Q: How does a binder grip a site where an exposed strand edge runs beside a hydrophobic patch, with charges of both signs around them? The target is an LSM domain-containing protein from Hexamita inflata, possibly one domain of it, and the binder is a nanobody.

Target sequence: MKLLSFLQGLKNQRVKIELKSHYVIEGTVSNVDAYMNVFLLNATIFNNGNELQKVDTIAIRGSTIADVQFSDDFNVDLYLSKAYSKEQAKQK

Starting nanobody: QVQLQESGGGLVQAGGSLRLSCAASGNTDSIDITGWYRQAPGKEREFVAGIAADMRFSADSVKGRFTISRDNAKNTVYLQMNSLKPEDTAVYYCAADTDDDSPAYWGQGTQVTVSS

A model of the two together, with the target as the first chain:
């Protein structure tokens, strides 16, 4: 479940998601549900480096995702520490 | 308990390649996420790349140059670093999160130095 919590922490972050099919979708994470569906806002869909279309919203099934790239200003190390701290607080 | 040991660091010229290894031992079946972090002198530690199941993660600055992979038979995660730049110079740390309440496990780090 650390993977699900990690993905949920990307809420409001701009990401580039490469699918196993090699499509790339760039957009802002609005939600990640309990089934690991990733919802993006203001998304752009690419194939082989070429823009195919822009959509206001898109849902991506977690099982189709090969790579997630996020902005260098997002501190993933700090996020992992925060996720751990939340889990410790729940035990109390 | 999980122990992590990095290897593969060294001195390399800009444009060159290195492959880092992170060998895990102990309760390795409990590992959920394994990642690579780096810390340059005077800077905070930053995320480089991670892997969980068959999903990979990377920072924007290394995408296309660094590739993370895993060999489950050897309990080892690799970071293939290509097209190295002087700004990639840092101590590289392997870290693993487990599917329990334990803190993340960290290796001791391996130095990567990229000369111009």
């Amino acid at each position: 479940m650390k993977l699900l919590s990690f993905l949920q922490g990307l809420k409001n972050q701009r990401v580039k998601i490469e699918l196993k099919s090699h499509y790339v979708i760039e957009g802002t994470v609005s939600n990640v549900d309990a089934y690991m569906n990733v919802f993006l806002l203001n998304a752009t869909i690419f194939n082989n480096g070429n823009e195919l279309q822009k959509v206001d919203t898109i849902a991506i099934r977690g099982s189709t995702i090969a790579d997630v790239q996020f902005s260098d200003d997002f501190n993933v190390d700090l996020y992992l520490s925060k996720a751990y701290s939340k889990e410790q607080a729940k035990q109390k | 308990q999980v122990q992590l040991q990095e290897s593969g660091g060294g001195l390399v010229q800009a444009g060159g390649s290195l492959r880092l290894s992170c060998a895990a031992s102990g309760n390795t079946d409990s590992i959920d996420i394994t990642g690579w972090y780096r810390q340059a002198p005077g800077k905070e530690r930053e995320f480089v790349a991670g892997i969980a199941a068959d999903m990979r993660f990377s920072a924007d600055s290394v995408k296309g140059r660094f590739t993370i992979s895993r060999d489950n038979a050897k309990n080892t995660v690799y970071l293939q670093m290509n097209s190295l730049k002087p700004e990639d110079t840092a101590v590289y740390y392997c870290a693993a999160d487990t599917d329990d309440d334990s803190p993340a496990y960290w290796g001791q780090g391996t130095q990567v130095t990229v000369s111009s």

A: In the starting model, the binder's CDR2 pairs with that strand and sets side chains against a neighboring helix, while CDR1, CDR3 and the framework meet the surroundings. All structures and effects here come from computation, not from experiment. Numbering is sequential along each chain and follows no antibody scheme. Each round modifies the baseline, the best design so far.

Q: What happens with Asp54 to Leu in CDR2, together with Pro103 to Met in CDR3?

A: Asp54 forms a salt bridge with target Lys20, and Pro103 grazes target Tyr84. The pair comes out far behind in the prediction, with no reliable binding pose. Losing the salt bridge may contribute, but the two effects cannot be separated.

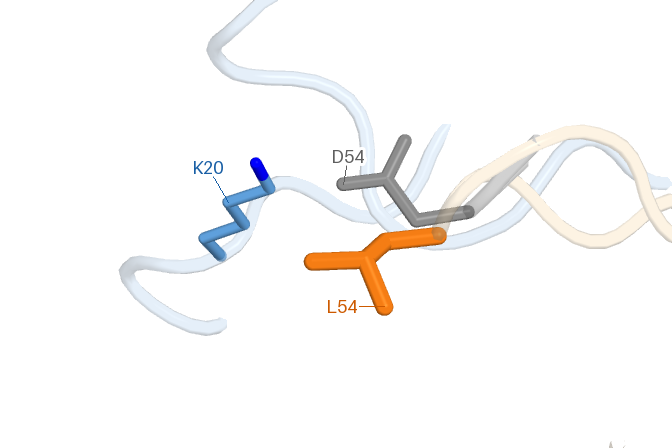
Asp54 to Leu near target Lys20, with the old side chain gray, the new one orange and target residues blue. Each close-up shows one of several predicted models, with close polar atoms joined by dashes; the description keeps to bonds found in a majority of the models.

Q: Binder Ala52, in CDR2, rests against target Leu3. What about Ala52 to Gln?

A: The calculation strongly disfavors it and gives no trustworthy pose. Glutamine is probably too long and polar for a spot where a methyl group meets a leucine.

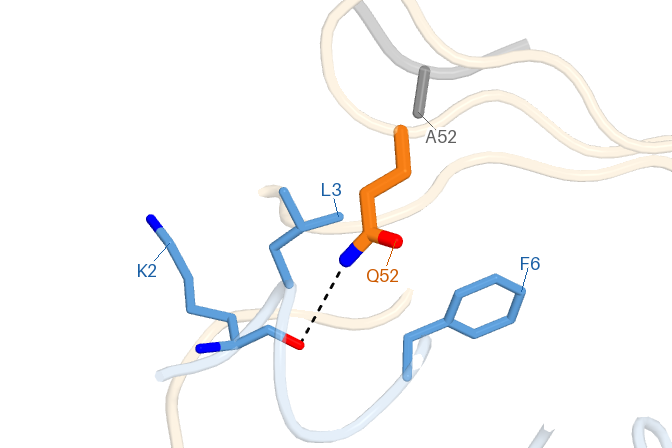
Ala52 to Gln, with target Lys2, Leu3 and Phe6.

Q: And Asp101 to Glu, in CDR3?

A: Asp101 makes backbone hydrogen bonds with target Tyr84 and Gln88 and lies near the like charge of target Glu87. Predicted binding is essentially unchanged, so the baseline stays. Glutamate merely brushes Glu87, which suggests those hydrogen bonds contribute little.

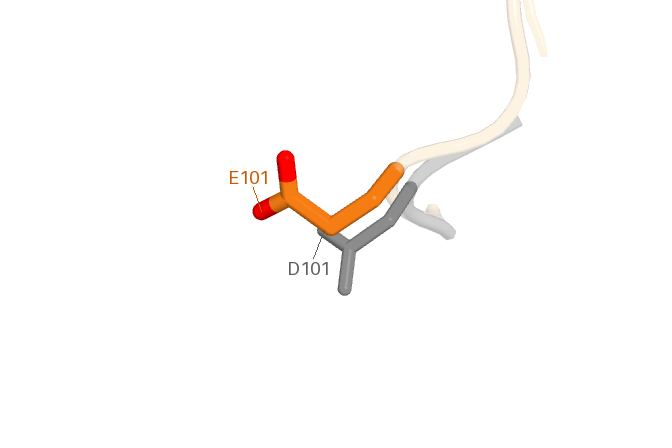
Asp101 to Glu, with the old binder overlaid on the new pose and no target residue near enough to draw.

Q: Binder Arg56 pairs its backbone with target Ala66 and Val68. How does Arg56 to Gly fare?

A: It is predicted to weaken binding greatly, and no dependable pose emerges. Glycine can make the same backbone bonds, but its flexibility may leave this CDR2 strand too loose to hold them.

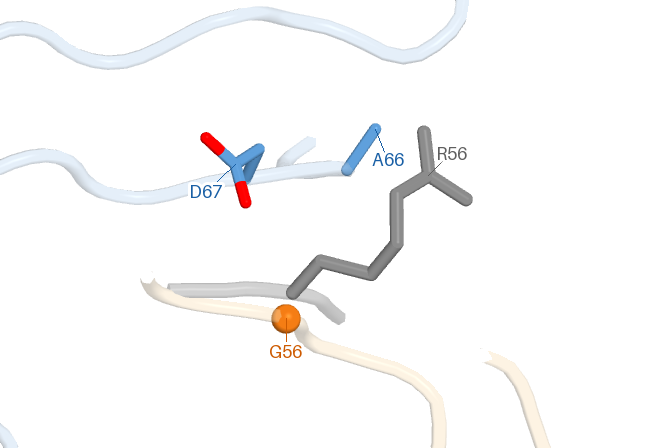
Arg56 to Gly, with target Ala66 and Asp67.

Q: What about Ser102 to Arg with Pro103 to Asn?

A: Both original CDR3 residues skim target Tyr84, and Ser102 also skims target Lys2. The variant comes out level in the prediction and is not kept. Neither new residue holds a lasting contact, so both probably face solvent. Elsewhere, binder Met55 gains contact with target Leu3, while binder Lys63 loses its salt bridge to target Asp67.

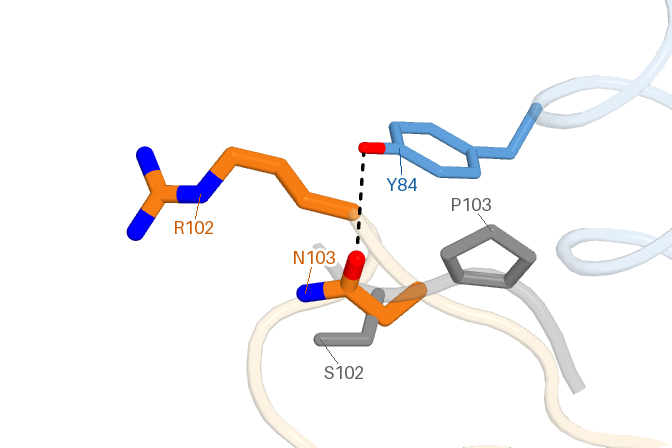
Ser102 to Arg and Pro103 to Asn, with target Tyr84.

Q: Back at the pairing with target Ala66 and Val68, what does Arg56 to Thr do?

A: The modelled interaction stays about as strong, and the baseline stands. Threonine, which suits strands, keeps the pairing and adds hydrogen bonds to target Asp67 and the Ala66 backbone. Losses elsewhere, including the bond from binder Asp32 to target Leu3, may offset that.

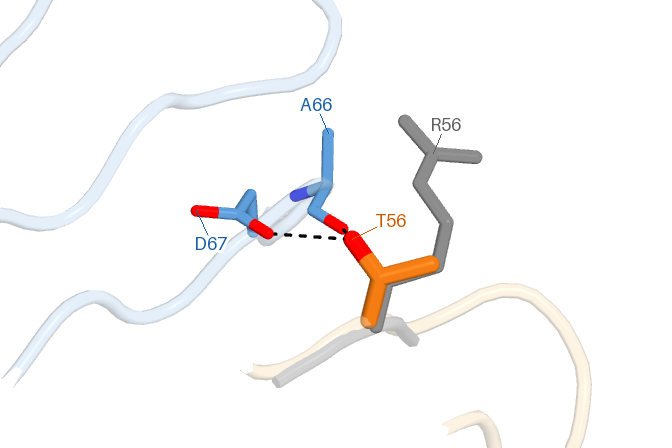
Arg56 to Thr, with target Ala66 and Asp67.

Q: And Pro103 to Val, where the proline only grazes target Tyr84?

A: The calculation has no real preference, so proline stays. The pose shifts, and valine finds no stable partner, as might be expected at the rim of an interface.

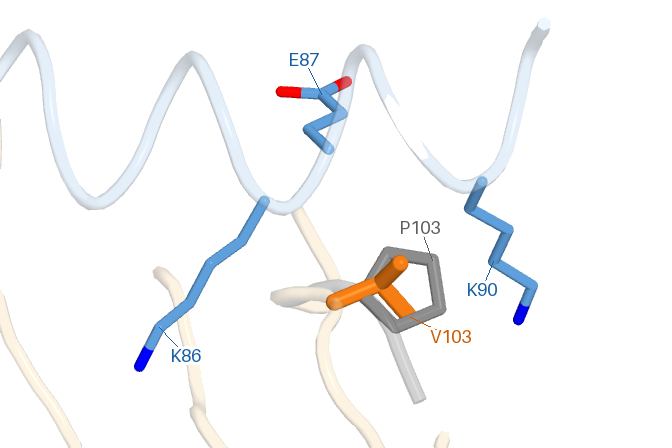
Pro103 to Val, with target Lys86, Glu87 and Lys90 and the old binder overlaid on the new pose.

Q: Binder Phe57, in CDR2, sits among target Leu3, Phe6, Leu7, Val68 and Phe70. What comes of Phe57 to Gln?

A: It falls far behind in the prediction, and the binder cannot be placed with confidence. The ring appears to fill a hydrophobic pocket between helix and strand. An amide would fill it poorly and give up water without finding good hydrogen-bond partners.

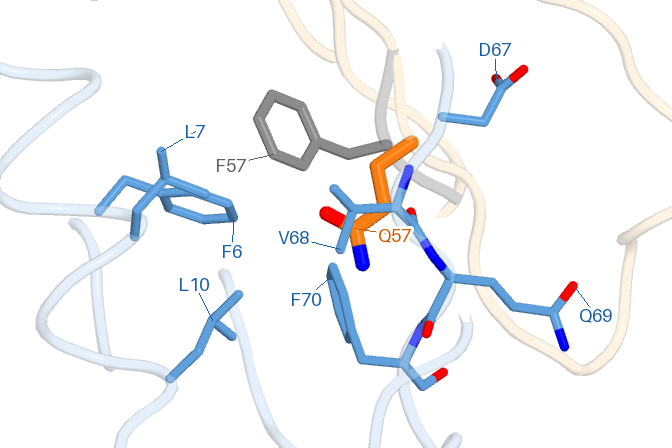
Phe57 to Gln overlaid on the earlier pose, with target residues including Phe6, Leu7, Val68 and Phe70.

Q: Suppose Arg56 to Thr is combined with Ser58 to His?

A: Arg56 pairs with the backbone of target Ala66 and Val68, and Ser58 with that of Val68 and Phe70. The combination is predicted to strengthen binding and becomes the baseline. The pairing persists, both new side chains hydrogen-bond to target Asp67, and Thr56 also bonds to the Ala66 backbone. Since threonine alone is neutral, the gain likely comes from histidine, by itself or in concert with threonine.

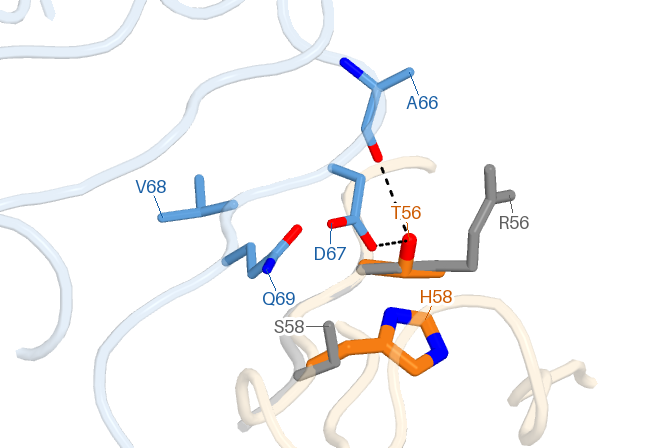
Arg56 to Thr and Ser58 to His, with target Ala66, Asp67, Val68 and Gln69.

Q: What does Asp54 to Glu do at the salt bridge with target Lys20?

A: Predicted binding holds steady, and aspartate is retained. Glutamate makes the same bridge, so the flexible lysine seems to accept either length of acid.

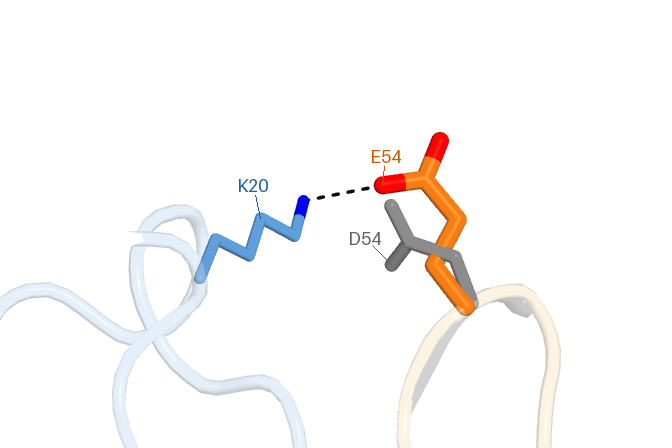
Asp54 to Glu, with target Lys20.

Q: In CDR3, binder Asp97 lies against target Lys2 and forms a salt bridge with it. How about Asp97 to Tyr?

A: The calculation favors it, and it joins the baseline. Tyrosine gives up the bridge but rests on both Lys2 and target Leu80. Covering the leucine and the lysine's hydrocarbon stem is plausibly worth more than a charge pair that competes with water.

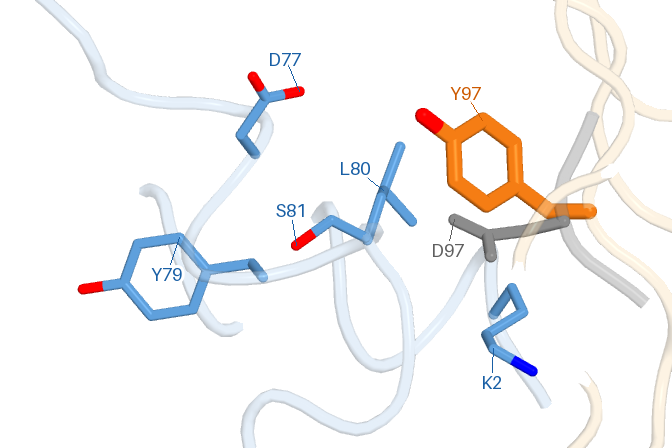
Asp97 to Tyr, with target Lys2, Asp77, Tyr79, Leu80 and Ser81.

Q: The side chain of binder Thr56 bonds to target Asp67 and the Ala66 backbone. What follows from Thr56 to Met?

A: The modelled interaction gets weaker. Methionine preserves the strand pairing but has no hydroxyl for those side-chain bonds, which is the likely cost.

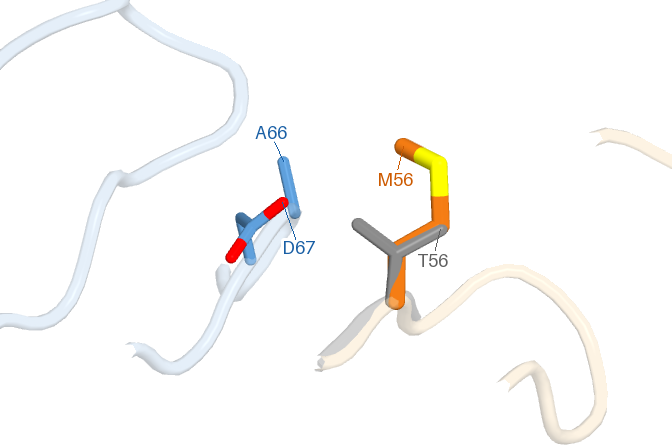
Thr56 to Met, with target Ala66 and Asp67.

Q: And Thr56 to Tyr, starting from those same bonds?

A: It comes out behind in the prediction, so threonine stays. The backbone still pairs, and the ring leans on target Asp67 without hydrogen-bonding to it. Tyrosine's hydroxyl is presumably too far from the backbone to stand in for threonine's.

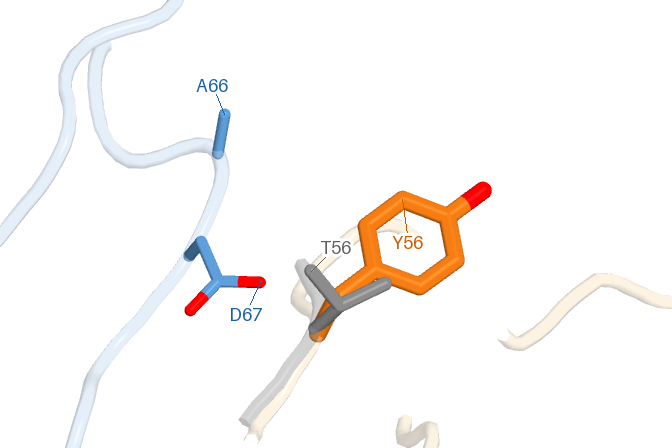
Thr56 to Tyr, with target Ala66 and Asp67.

Q: Binder Pro103 has no persistent target contact in this baseline. What about Pro103 to Lys?

A: This replacement comes out ahead in the prediction and is carried forward. Lysine has no persistent contact either, although a backbone hydrogen bond with target Lys2 passes from binder Thr98 to binder Asp101. CDR3 may settle differently, but the contacts do not really explain the gain.

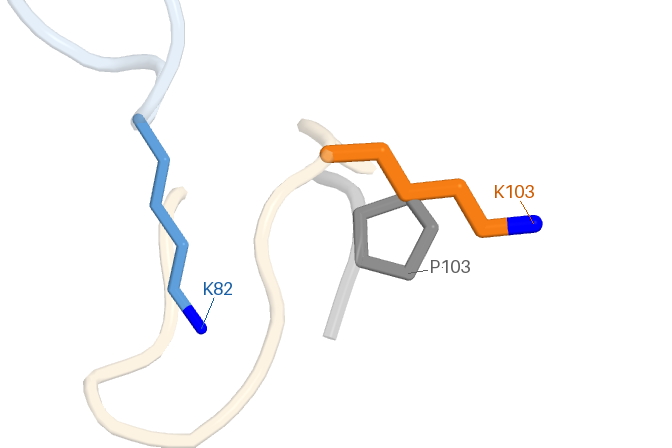
Pro103 to Lys, with target Lys82.

Q: How does Tyr97 to Leu fare, where the ring lies on target Lys2 and Leu80?

A: It is predicted to weaken binding. Leucine hardly reaches Lys2 and misses Leu80, so it is probably too short. Other contacts disappear too, including those of binder Tyr37 with target Asp77 through a hydrogen bond, and binder Phe47 with target Phe6.

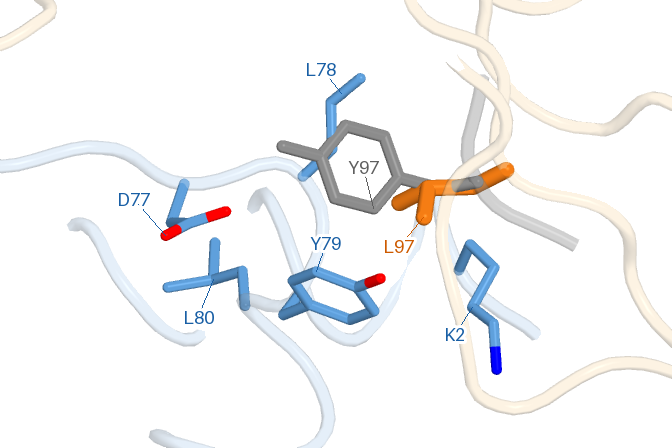
Tyr97 to Leu, with target Lys2, Asp77, Leu78, Tyr79 and Leu80.

Q: What about a round combining Tyr97 to Met with Thr98 to Val?

A: Tyr97 spans target Lys2 and Leu80, while Thr98 only brushes Lys2. The calculation disfavors the pair. Methionine reaches both of tyrosine's partners and valine still brushes Lys2, but binder Tyr37 and Phe47 lose the same contacts as in the previous round. Tyrosine may help seat those framework residues, though valine could share the blame.

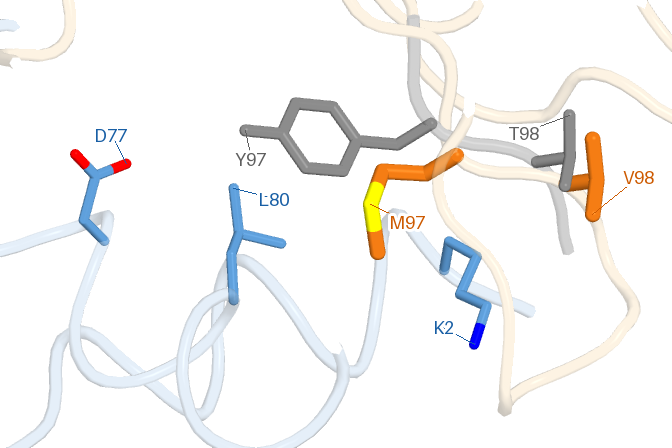
Tyr97 to Met and Thr98 to Val, with target Lys2, Asp77 and Leu80.

Q: Binder Thr56 and His58 both hydrogen-bond to target Asp67. What happens with Thr56 to Arg plus His58 to Met?

A: The modelled interaction gets much weaker. Strand pairing survives and arginine forms a salt bridge with Asp67, but the earlier side-chain hydrogen bonds are gone, as is the bridge from binder Lys63 to target Glu18. The new charge pair apparently cannot make up for these losses, though neither replacement can be blamed alone.

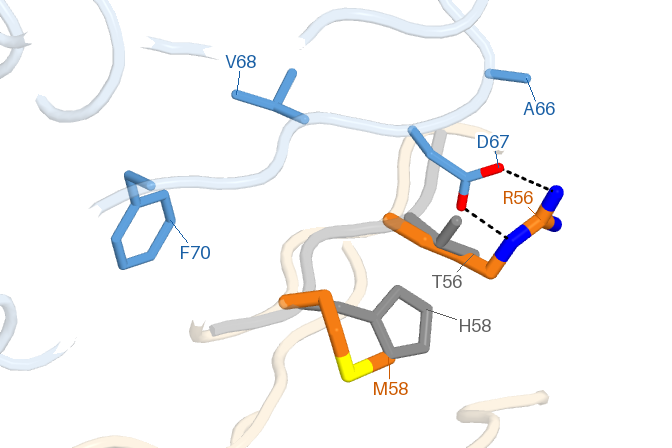
Thr56 to Arg and His58 to Met, with target Ala66, Asp67, Val68 and Phe70.

Q: What does Thr56 to Tyr do now that the baseline carries Lys103?

A: Threonine still bonds to target Ala66 and Asp67, and this time the replacement falls far behind in the prediction. The ring lies against both residues, but only the backbone bonds remain. Binder Ile33, Tyr37 and Phe47 also lose contacts, which may account for the larger penalty.

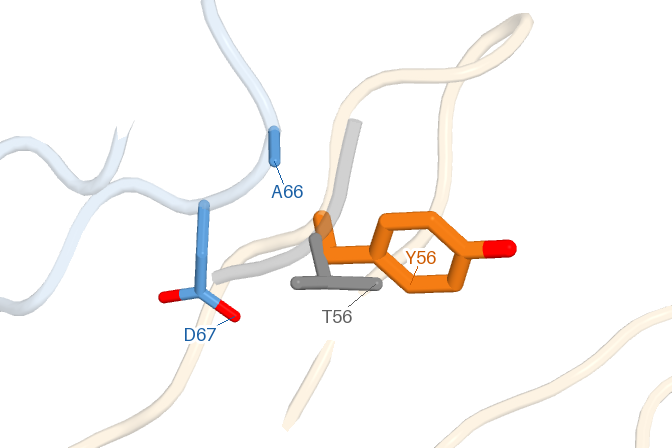
Thr56 to Tyr, shown beside target Ala66 and Asp67.

Q: And Thr56 to Asp together with Tyr97 to Phe?

A: Thr56 bonds to target Ala66 and Asp67, and Tyr97 covers target Lys2 and Leu80. The pair is strongly disfavored by the calculation. Aspartate puts a negative charge beside Asp67, phenylalanine keeps only Leu80, and binder Asp32 loses its bonds to the backbone of target Lys2 and Leu3. Repulsion is a plausible cause, but the missing tyrosine hydroxyl may matter too.

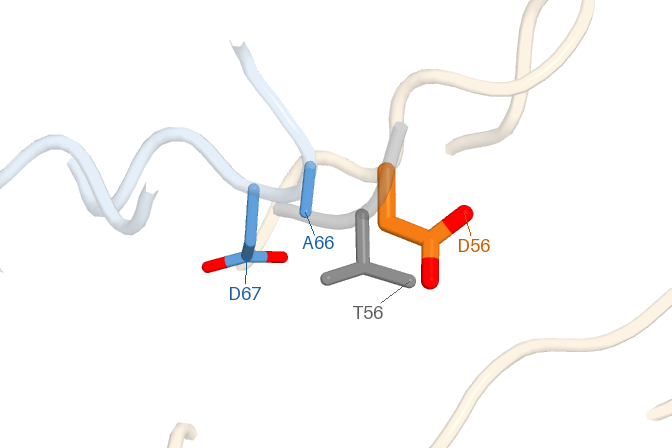
Thr56 to Asp, with target Ala66 and Asp67.

Q: Which design is best overall?

A: The one carrying Arg56 to Thr, Ser58 to His, Asp97 to Tyr and Pro103 to Lys. It comes out far ahead of the starting nanobody in the prediction, and its interface is modelled with confidence.

Final nanobody: QVQLQESGGGLVQAGGSLRLSCAASGNTDSIDITGWYRQAPGKEREFVAGIAADMTFHADSVKGRFTISRDNAKNTVYLQMNSLKPEDTAVYYCAAYTDDDSKAYWGQGTQVTVSS

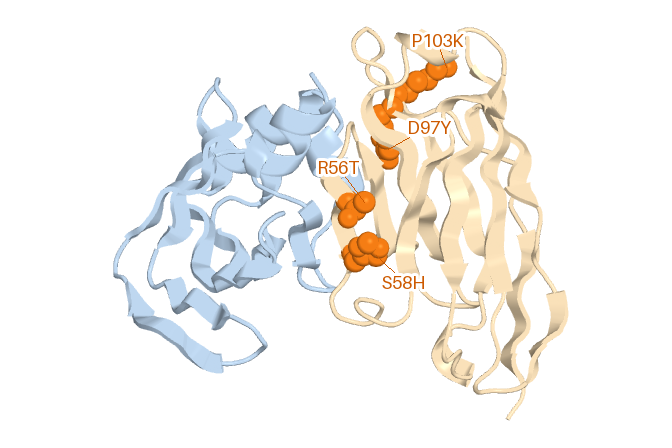
The whole final complex, with the target pale blue, the binder pale orange and the side chains that differ from the start as orange spheres.

Q: So what does this target want from a binder?

A: The predictions favor a CDR2 strand paired with the backbone of target Ala66, Val68 and Phe70. On its hydrophobic side, binder Phe57 fills the pocket, supported by Met55, framework Phe47 and a small Ala52. On its polar side, binder Thr56 and His58 together offer hydrogen bonds to target Asp67.

Around that core, the calculation favors tyrosine at binder position 97, across target Lys2 and Leu80, and accepts either acid at 54, facing target Lys20. Binder Asp32, Arg45 and Lys63 supply further polar contacts in the model, though no round tests them. Binder positions 101 to 103 are more tolerant, with lysine favored at 103 for unclear reasons.

The predictions argue against a long polar residue at binder position 52, a polar one at 57 and leucine at 97. At 56 they disfavor glycine, bulky side chains that give up threonine's hydrogen bonds and, less certainly, an acid facing target Asp67.